# A minibinder against an aminomethyltransferase folate-binding domain protein

The target is an aminomethyltransferase folate-binding domain-containing protein from Gammaproteobacteria.

Target sequence: MLSDRKQAERAGLLDLSVLSRRGFRGTKAVMHLEALQLPVPIKPNLASTTENGELVLRLSQKEFWVLGSLQDKGASIDTLDQCTLPADNCYSLFCQDSHAWLMLTGAHLPEIMAKVCGVDLREHGFPQGAIAQTSAARINVIVIHHQLKGIPCFSILCDSAAAEYLWDCLMDAMGEFGGKAIGISALVE

Starting binder sequence: DSLNVKYTSSDEEGRHLEFEVDDDGNLYILIRDESSGESFEVDASNLSRKELRAILKEANFKMLELGFPMKPYQKVIRVFNRL

Every structure and binding outcome here is predicted by computation, and none is measured.

## Helices 1 and 2 around target Val18

Trial 1 swaps binder isoleucine 77 to lysine, and the variant is predicted to be a badly compromised binder beside the starting design, our running best. Ile77, on helix 2, rests against target Ser17 and Val18. Lysine gains a salt bridge to target Asp15 but leaves Val18, and binder Tyr73 loses its hydrogen bond to the target's Ser17 backbone. The new charge pair apparently cannot repay these losses.

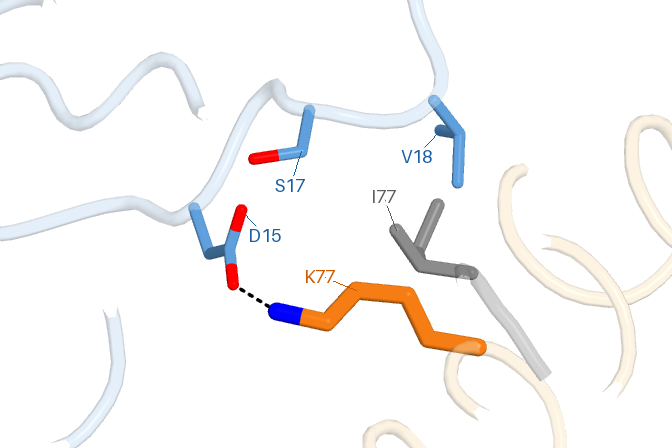
Isoleucine 77 to lysine, with the old side chain in gray, the new one in orange, and target Asp15, Ser17 and Val18 in blue. In every panel, a dashed line is a polar contact in that particular model; the description keeps to bonds found in a majority of the models.

Trial 2 combines isoleucine 31 to valine, isoleucine 77 to lysine and phenylalanine 80 to tyrosine. In this variant, predicted binding is far weaker than in the running best. Position 31, on strand 3, has no lasting target contact either way. Lys77 again pairs with target Asp15, while positions 77 and 80 both let go of target Val18. The lysine, costly by itself, could account for the drop.

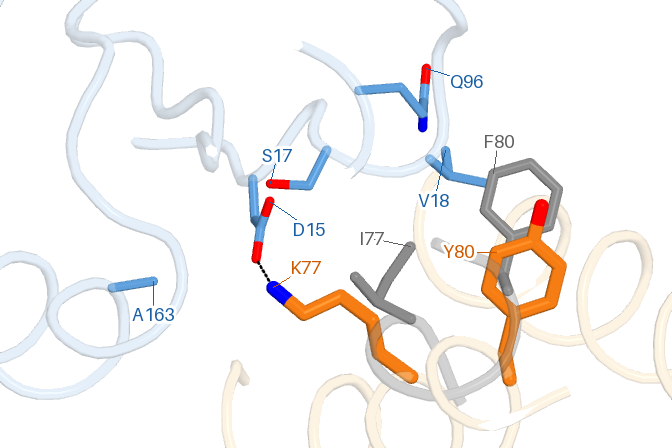
Isoleucine 77 to lysine and phenylalanine 80 to tyrosine, with target Asp15, Ser17 and Val18.

Given phenylalanine 61 to isoleucine, the trial 3 variant is expected to fall far short of the running best. The helix 1 ring lies across target Val18, Leu19, Lys73 and Ile184. Isoleucine reaches only Val18 and Lys73, and the binder shifts on the target. Both side chains are hydrophobic, so size and shape probably matter here.

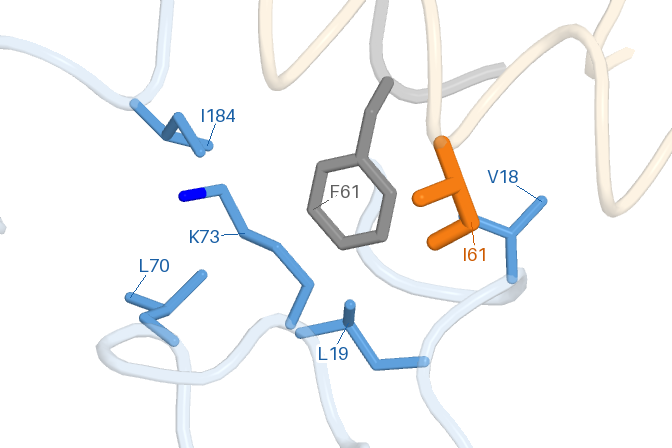
Phenylalanine 61 to isoleucine, with target Val18, Leu19, Lys73 and Ile184.

Trial 4 swaps glutamate 65 to aspartate, asparagine 81 to valine and arginine 82 to valine. The predicted effect is weaker binding. On helix 1, the shorter Asp65 loses the salt bridge to target Lys73. On helix 2, Val81 still touches target Gln96 but cannot make asparagine's hydrogen bonds to it, and Val82 only grazes target Asp97. Either polar loss could be responsible.

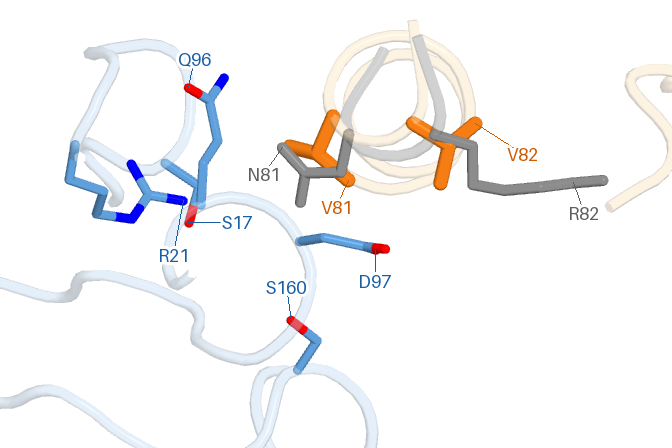
Asparagine 81 to valine and arginine 82 to valine, with target Gln96 and Asp97.

Here is the takeaway for trial 5, arginine 53 to methionine, phenylalanine 61 to serine and glutamine 74 to threonine: predicted binding deteriorates sharply. The original residues supply a salt bridge to target Asp78, ring packing around target Val18 and a hydrogen bond to target Asp15, respectively. The variant cannot be placed reliably, though trial 3 makes the missing ring a suspect.

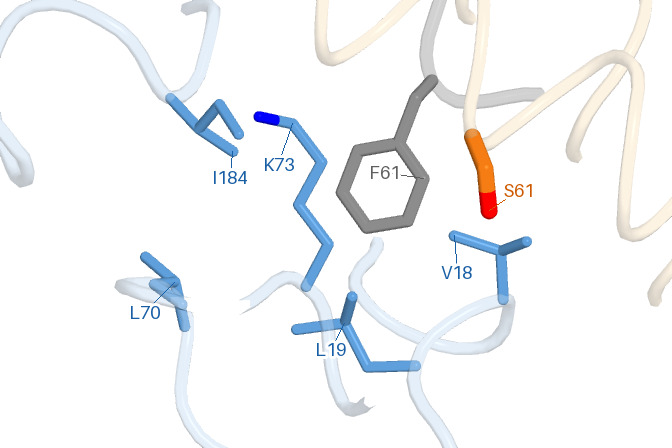
Phenylalanine 61 to serine, with target Val18, Leu19, Lys73 and Ile184.

The trial 6 variant, with arginine 53 to glycine, lysine 57 to glutamine and arginine 78 to methionine, is modelled as a poorer binder. Helix 1 gives up the salt bridges from Arg53 and Lys57 to target Asp78, while Arg78 on helix 2 has only a faint contact with target Ser160 to lose. Lost charge pairing is a plausible cause, and glycine may also loosen the helix.

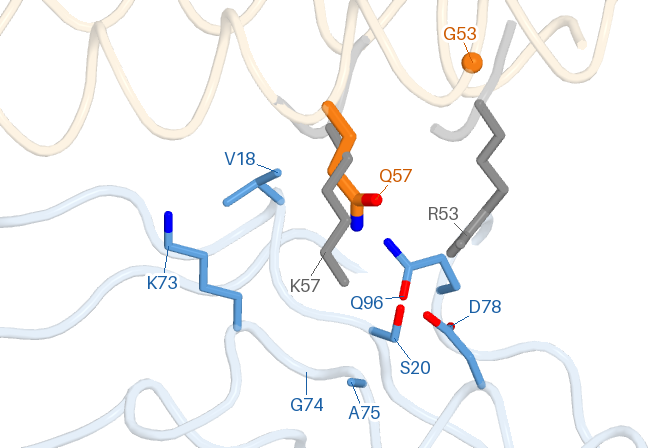
Lysine 57 to glutamine and arginine 53 to glycine, with target Lys73 and Asp78.

## Helix 2 opposite target Asp15 and Ser17

In trial 7, glutamine 74 to arginine, the computed bond with the target is stronger than in the running best. Gln74 hydrogen-bonds to target Asp15. Arginine makes this a salt bridge, adds a hydrogen bond to target Ser17 and leans on target Ala163. Its length and charge seem to suit this acidic, polar spot. This variant becomes the running best.

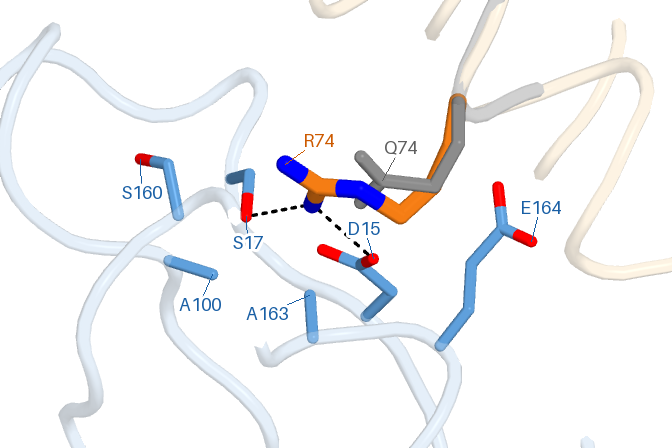
Glutamine 74 to arginine, with target Asp15, Ser17 and Ala163.

Given tyrosine 73 to phenylalanine, the trial 8 variant is expected to bind far less well than the running best. The ring stays against target Asp15, but the hydrogen bonds to the target backbone at Asp15, Ser17 and Val18 vanish. Because the swap removes only a hydroxyl, it argues strongly that this group anchors helix 2.

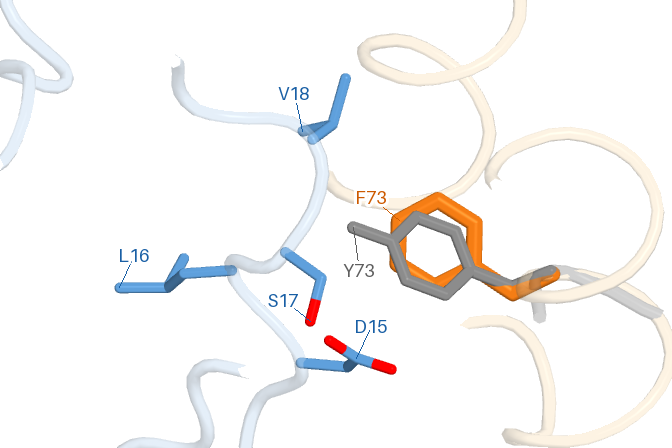
Tyrosine 73 to phenylalanine, with target Asp15, Leu16, Ser17 and Val18.

Trial 9 swaps methionine 70 to serine, arginine 74 to glutamine and isoleucine 77 to tyrosine. The predicted effect is stronger binding. Ser70 trades methionine's contacts with target Ala163 and Glu164 for a hydrogen bond to target Asp15, staying beside target Trp167. Gln74 lacks arginine's salt bridge but hydrogen-bonds to target Asp15 and Ser17. Tyr77 keeps isoleucine's packing and adds hydrogen bonds to target Ser17 and Gln96.

This wider polar network may outweigh losses on helix 1, including the bridge from Arg53 to target Asp78. No swap can take the credit alone, and all three carry forward into the new running best.

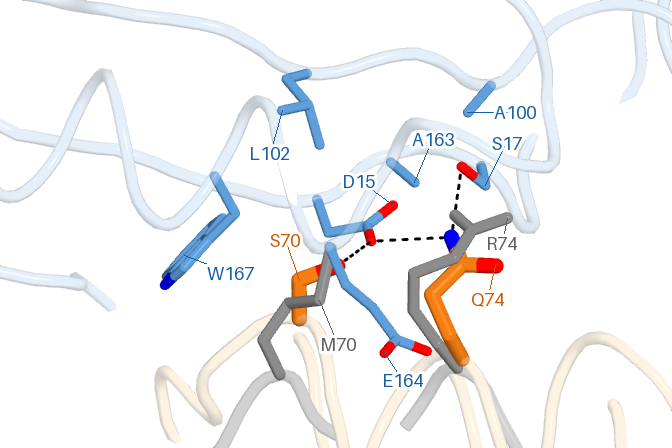
Arginine 74 to glutamine and methionine 70 to serine, with target Asp15, Ser17, Glu164 and Trp167.

## The two helices and the loop between them

The takeaway for trial 10, leucine 64 to glutamine, arginine 78 to proline and asparagine 81 to serine, is that predicted binding deteriorates greatly. In the running best, Leu64 nestles against target Leu16 and Ile184, Arg78 pairs with target Glu164, and Asn81 hydrogen-bonds to target Asp97. No dependable complex emerges for the variant. A polar group on a hydrophobic patch and a proline within helix 2 are both plausible causes.

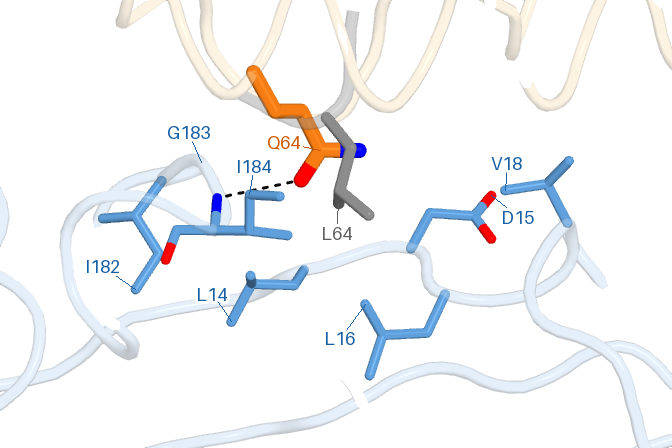
Leucine 64 to glutamine, with target Leu16, Val18 and Ile184.

The trial 11 variant, with glycine 67 to proline, proline 69 to glycine and serine 70 to threonine, is predicted to be a severely weakened binder. In the running best, loop residue Gly67 skims target Ala181 to Gly183, Pro69 meets target Trp167, and Ser70 bonds to target Asp15. The variant's placement is uncertain, but exchanging flexible and rigid residues may reshape the turn into helix 2.

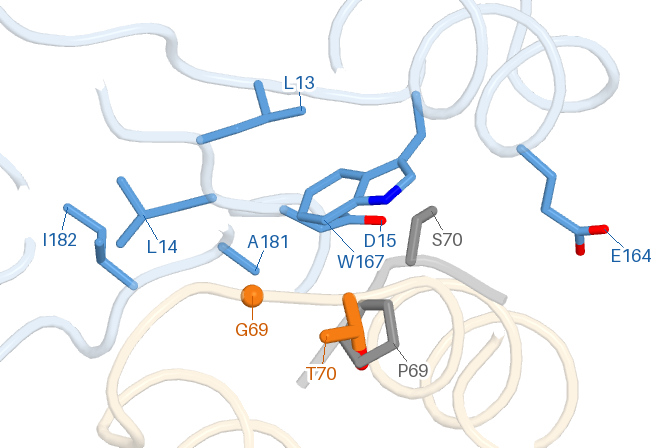
Serine 70 to threonine and proline 69 to glycine, laid onto the earlier design's pose, with target Asp15 and Trp167.

Trial 12 swaps tyrosine 77 to leucine, arginine 78 to asparagine and asparagine 81 to isoleucine. The modelled hold on the target is much weaker than in the running best. Leu77 still covers target Ser17 and Val18 but lacks tyrosine's hydrogen bonds. The salt bridge to target Glu164 and the hydrogen bond to target Asp97 also go, as does binder Ser70's bond to target Asp15. Packing alone seems unable to replace this polar network.

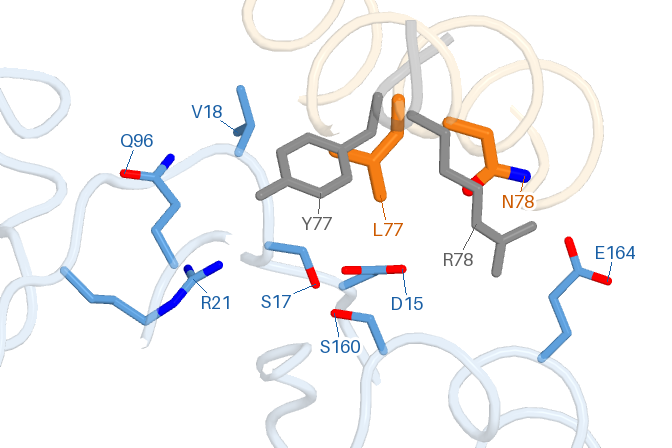
Tyrosine 77 to leucine and arginine 78 to asparagine, with target Ser17, Val18, Gln96 and Glu164.

Given leucine 64 to methionine, proline 69 to phenylalanine and tyrosine 77 to serine, the trial 13 variant is expected to trail the running best by a wide margin. Met64 extends to target Val18, Leu19 and Leu70, and Phe69 to target Asp15, Ala163 and Glu164. However, Ser77 keeps none of tyrosine's contacts, and binder Tyr73 loses its bond to the target's Asp15 backbone. The added packing apparently does not compensate.

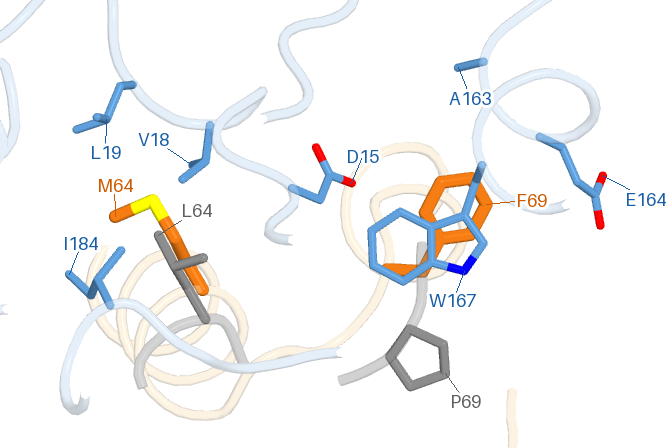
Leucine 64 to methionine and proline 69 to phenylalanine, with target Val18, Leu19, Trp167 and Ile184.

Trial 14 swaps phenylalanine 61 to tyrosine, leucine 64 to phenylalanine and glutamine 74 to asparagine. The expected effect is much weaker binding, with no trustworthy arrangement from which to read new contacts. The larger helix 1 residues may crowd target Leu16, Leu19 and Ile184, and asparagine may be too short for glutamine's bonds to target Asp15 and Ser17.

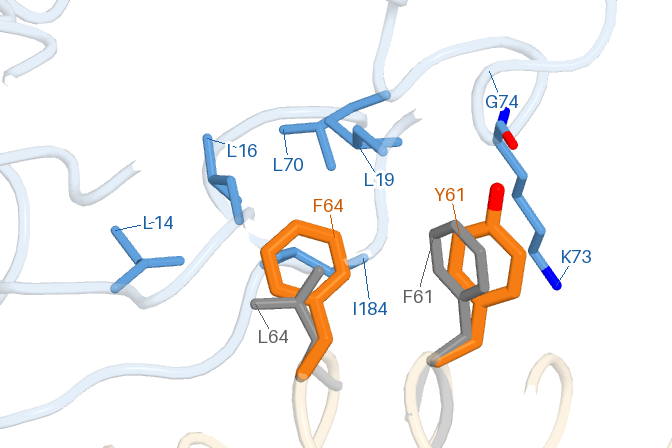
Leucine 64 to phenylalanine and phenylalanine 61 to tyrosine, laid onto the earlier design's pose, with target Leu16, Leu19 and Ile184.

Here is the takeaway for trial 15, glutamate 13 to aspartate, leucine 47 to serine and tyrosine 73 to proline: computed binding falls steeply. The first two sit in loops with little or no target contact. Pro73 loses all of tyrosine's grip on target Asp15, Ser17 and Val18 and may distort helix 2. In light of trial 8, it is the likeliest cause.

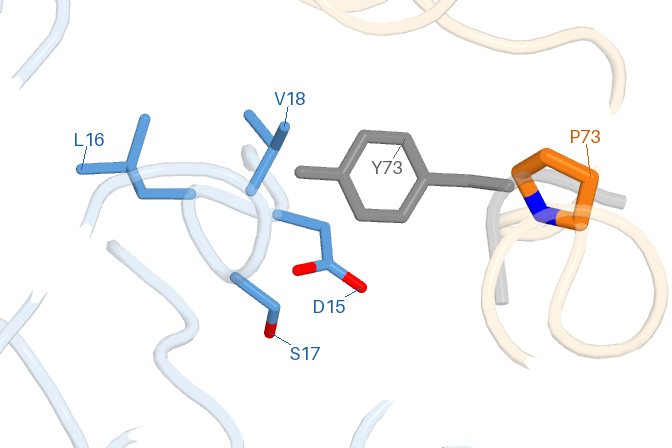
Tyrosine 73 to proline, with target Asp15, Leu16, Ser17 and Val18.

## Around the two ends of helix 2

The trial 16 variant, phenylalanine 80 to tyrosine, is predicted to be roughly equivalent to the running best. Either ring lies against target Val18, and the hydroxyl finds no steady partner on the target. Phe80 is kept. This tolerance fits with Lys77 causing the drop in trial 2, although the surrounding design now differs.

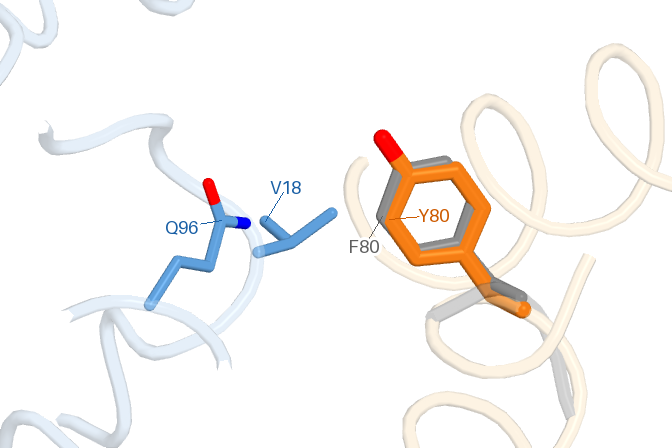
Phenylalanine 80 to tyrosine, with target Val18 and Gln96.

Trial 17 combines glutamate 65 to tyrosine, glycine 67 to alanine and serine 70 to threonine. The predicted association is far weaker than in the running best, where Glu65 touches target Ile184 and Ser70 sits against target Asp15 and Trp167. The variant has no well-defined binding mode, so contacts cannot explain the result. Like trial 11, it replaces Gly67 and introduces Thr70, casting suspicion on both without isolating either.

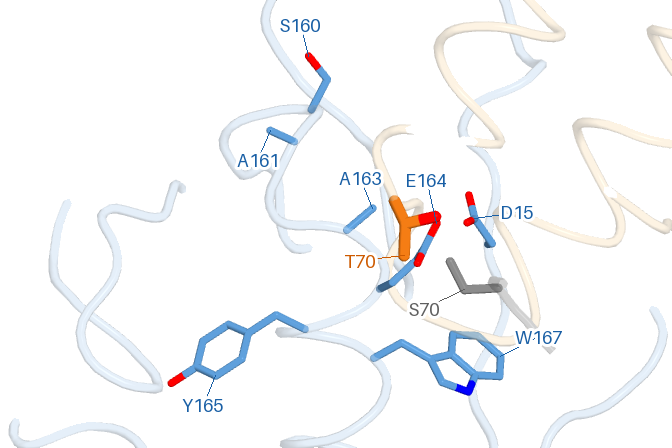
Serine 70 to threonine, laid onto the earlier design's pose, with target Asp15, Glu164 and Trp167.

Given arginine 78 to lysine, the trial 18 variant is expected to about equal the running best. Lysine preserves the salt bridge to target Glu164, suggesting that either positive side chain serves here. Arg78 stays.

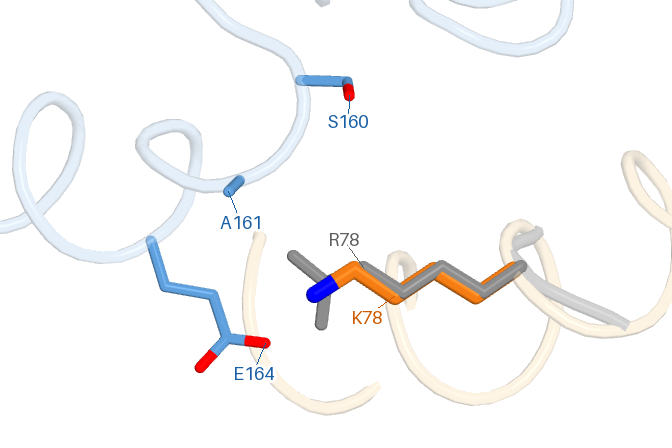
Arginine 78 to lysine, with target Ser160, Ala161 and Glu164.

## The whole interface

The overall best is the trial 9 design, predicted to bind far better than the start. Its net swaps are methionine 70 to serine and isoleucine 77 to tyrosine, since position 74 returns to glutamine.

Final binder sequence: DSLNVKYTSSDEEGRHLEFEVDDDGNLYILIRDESSGESFEVDASNLSRKELRAILKEANFKMLELGFPSKPYQKVYRVFNRL

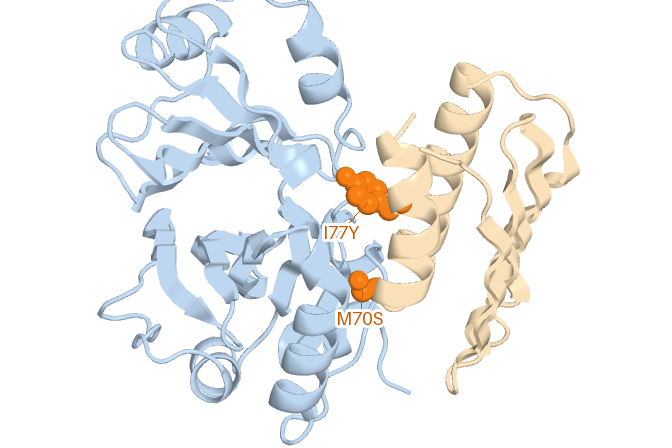
The final complex, with the target in pale blue, the binder in pale orange and side chains that differ from the start as orange spheres.

The predictions favor a binder that surrounds the target's Asp15 to Val18 stretch with both hydrogen bonds and close packing. On helix 2, Tyr73 needs its hydroxyl to engage the target backbone. Position 77 does best with tyrosine, which covers target Val18 while bonding to Ser17 and Gln96, in company with a small, polar Ser70 facing target Asp15. Position 74 suits a long hydrogen-bond donor, glutamine or arginine. Farther along, the favored pattern is a positive charge at 78 for target Glu164, an aromatic ring at 80 and a polar amide at 81.

On helix 1, the predictions favor hydrophobic Phe61 and Leu64 against the target's Leu16, Val18, Leu19 and Ile184 patch, with Lys57 pairing with target Asp78. They argue most directly against lysine at 77, isoleucine at 61 and removal of the Tyr73 hydroxyl. With less certainty, because those swaps come in groups, they also discourage proline within helix 2, changes to the Gly67 to Ser70 turn, and trading hydrogen bonds for extra hydrophobic bulk.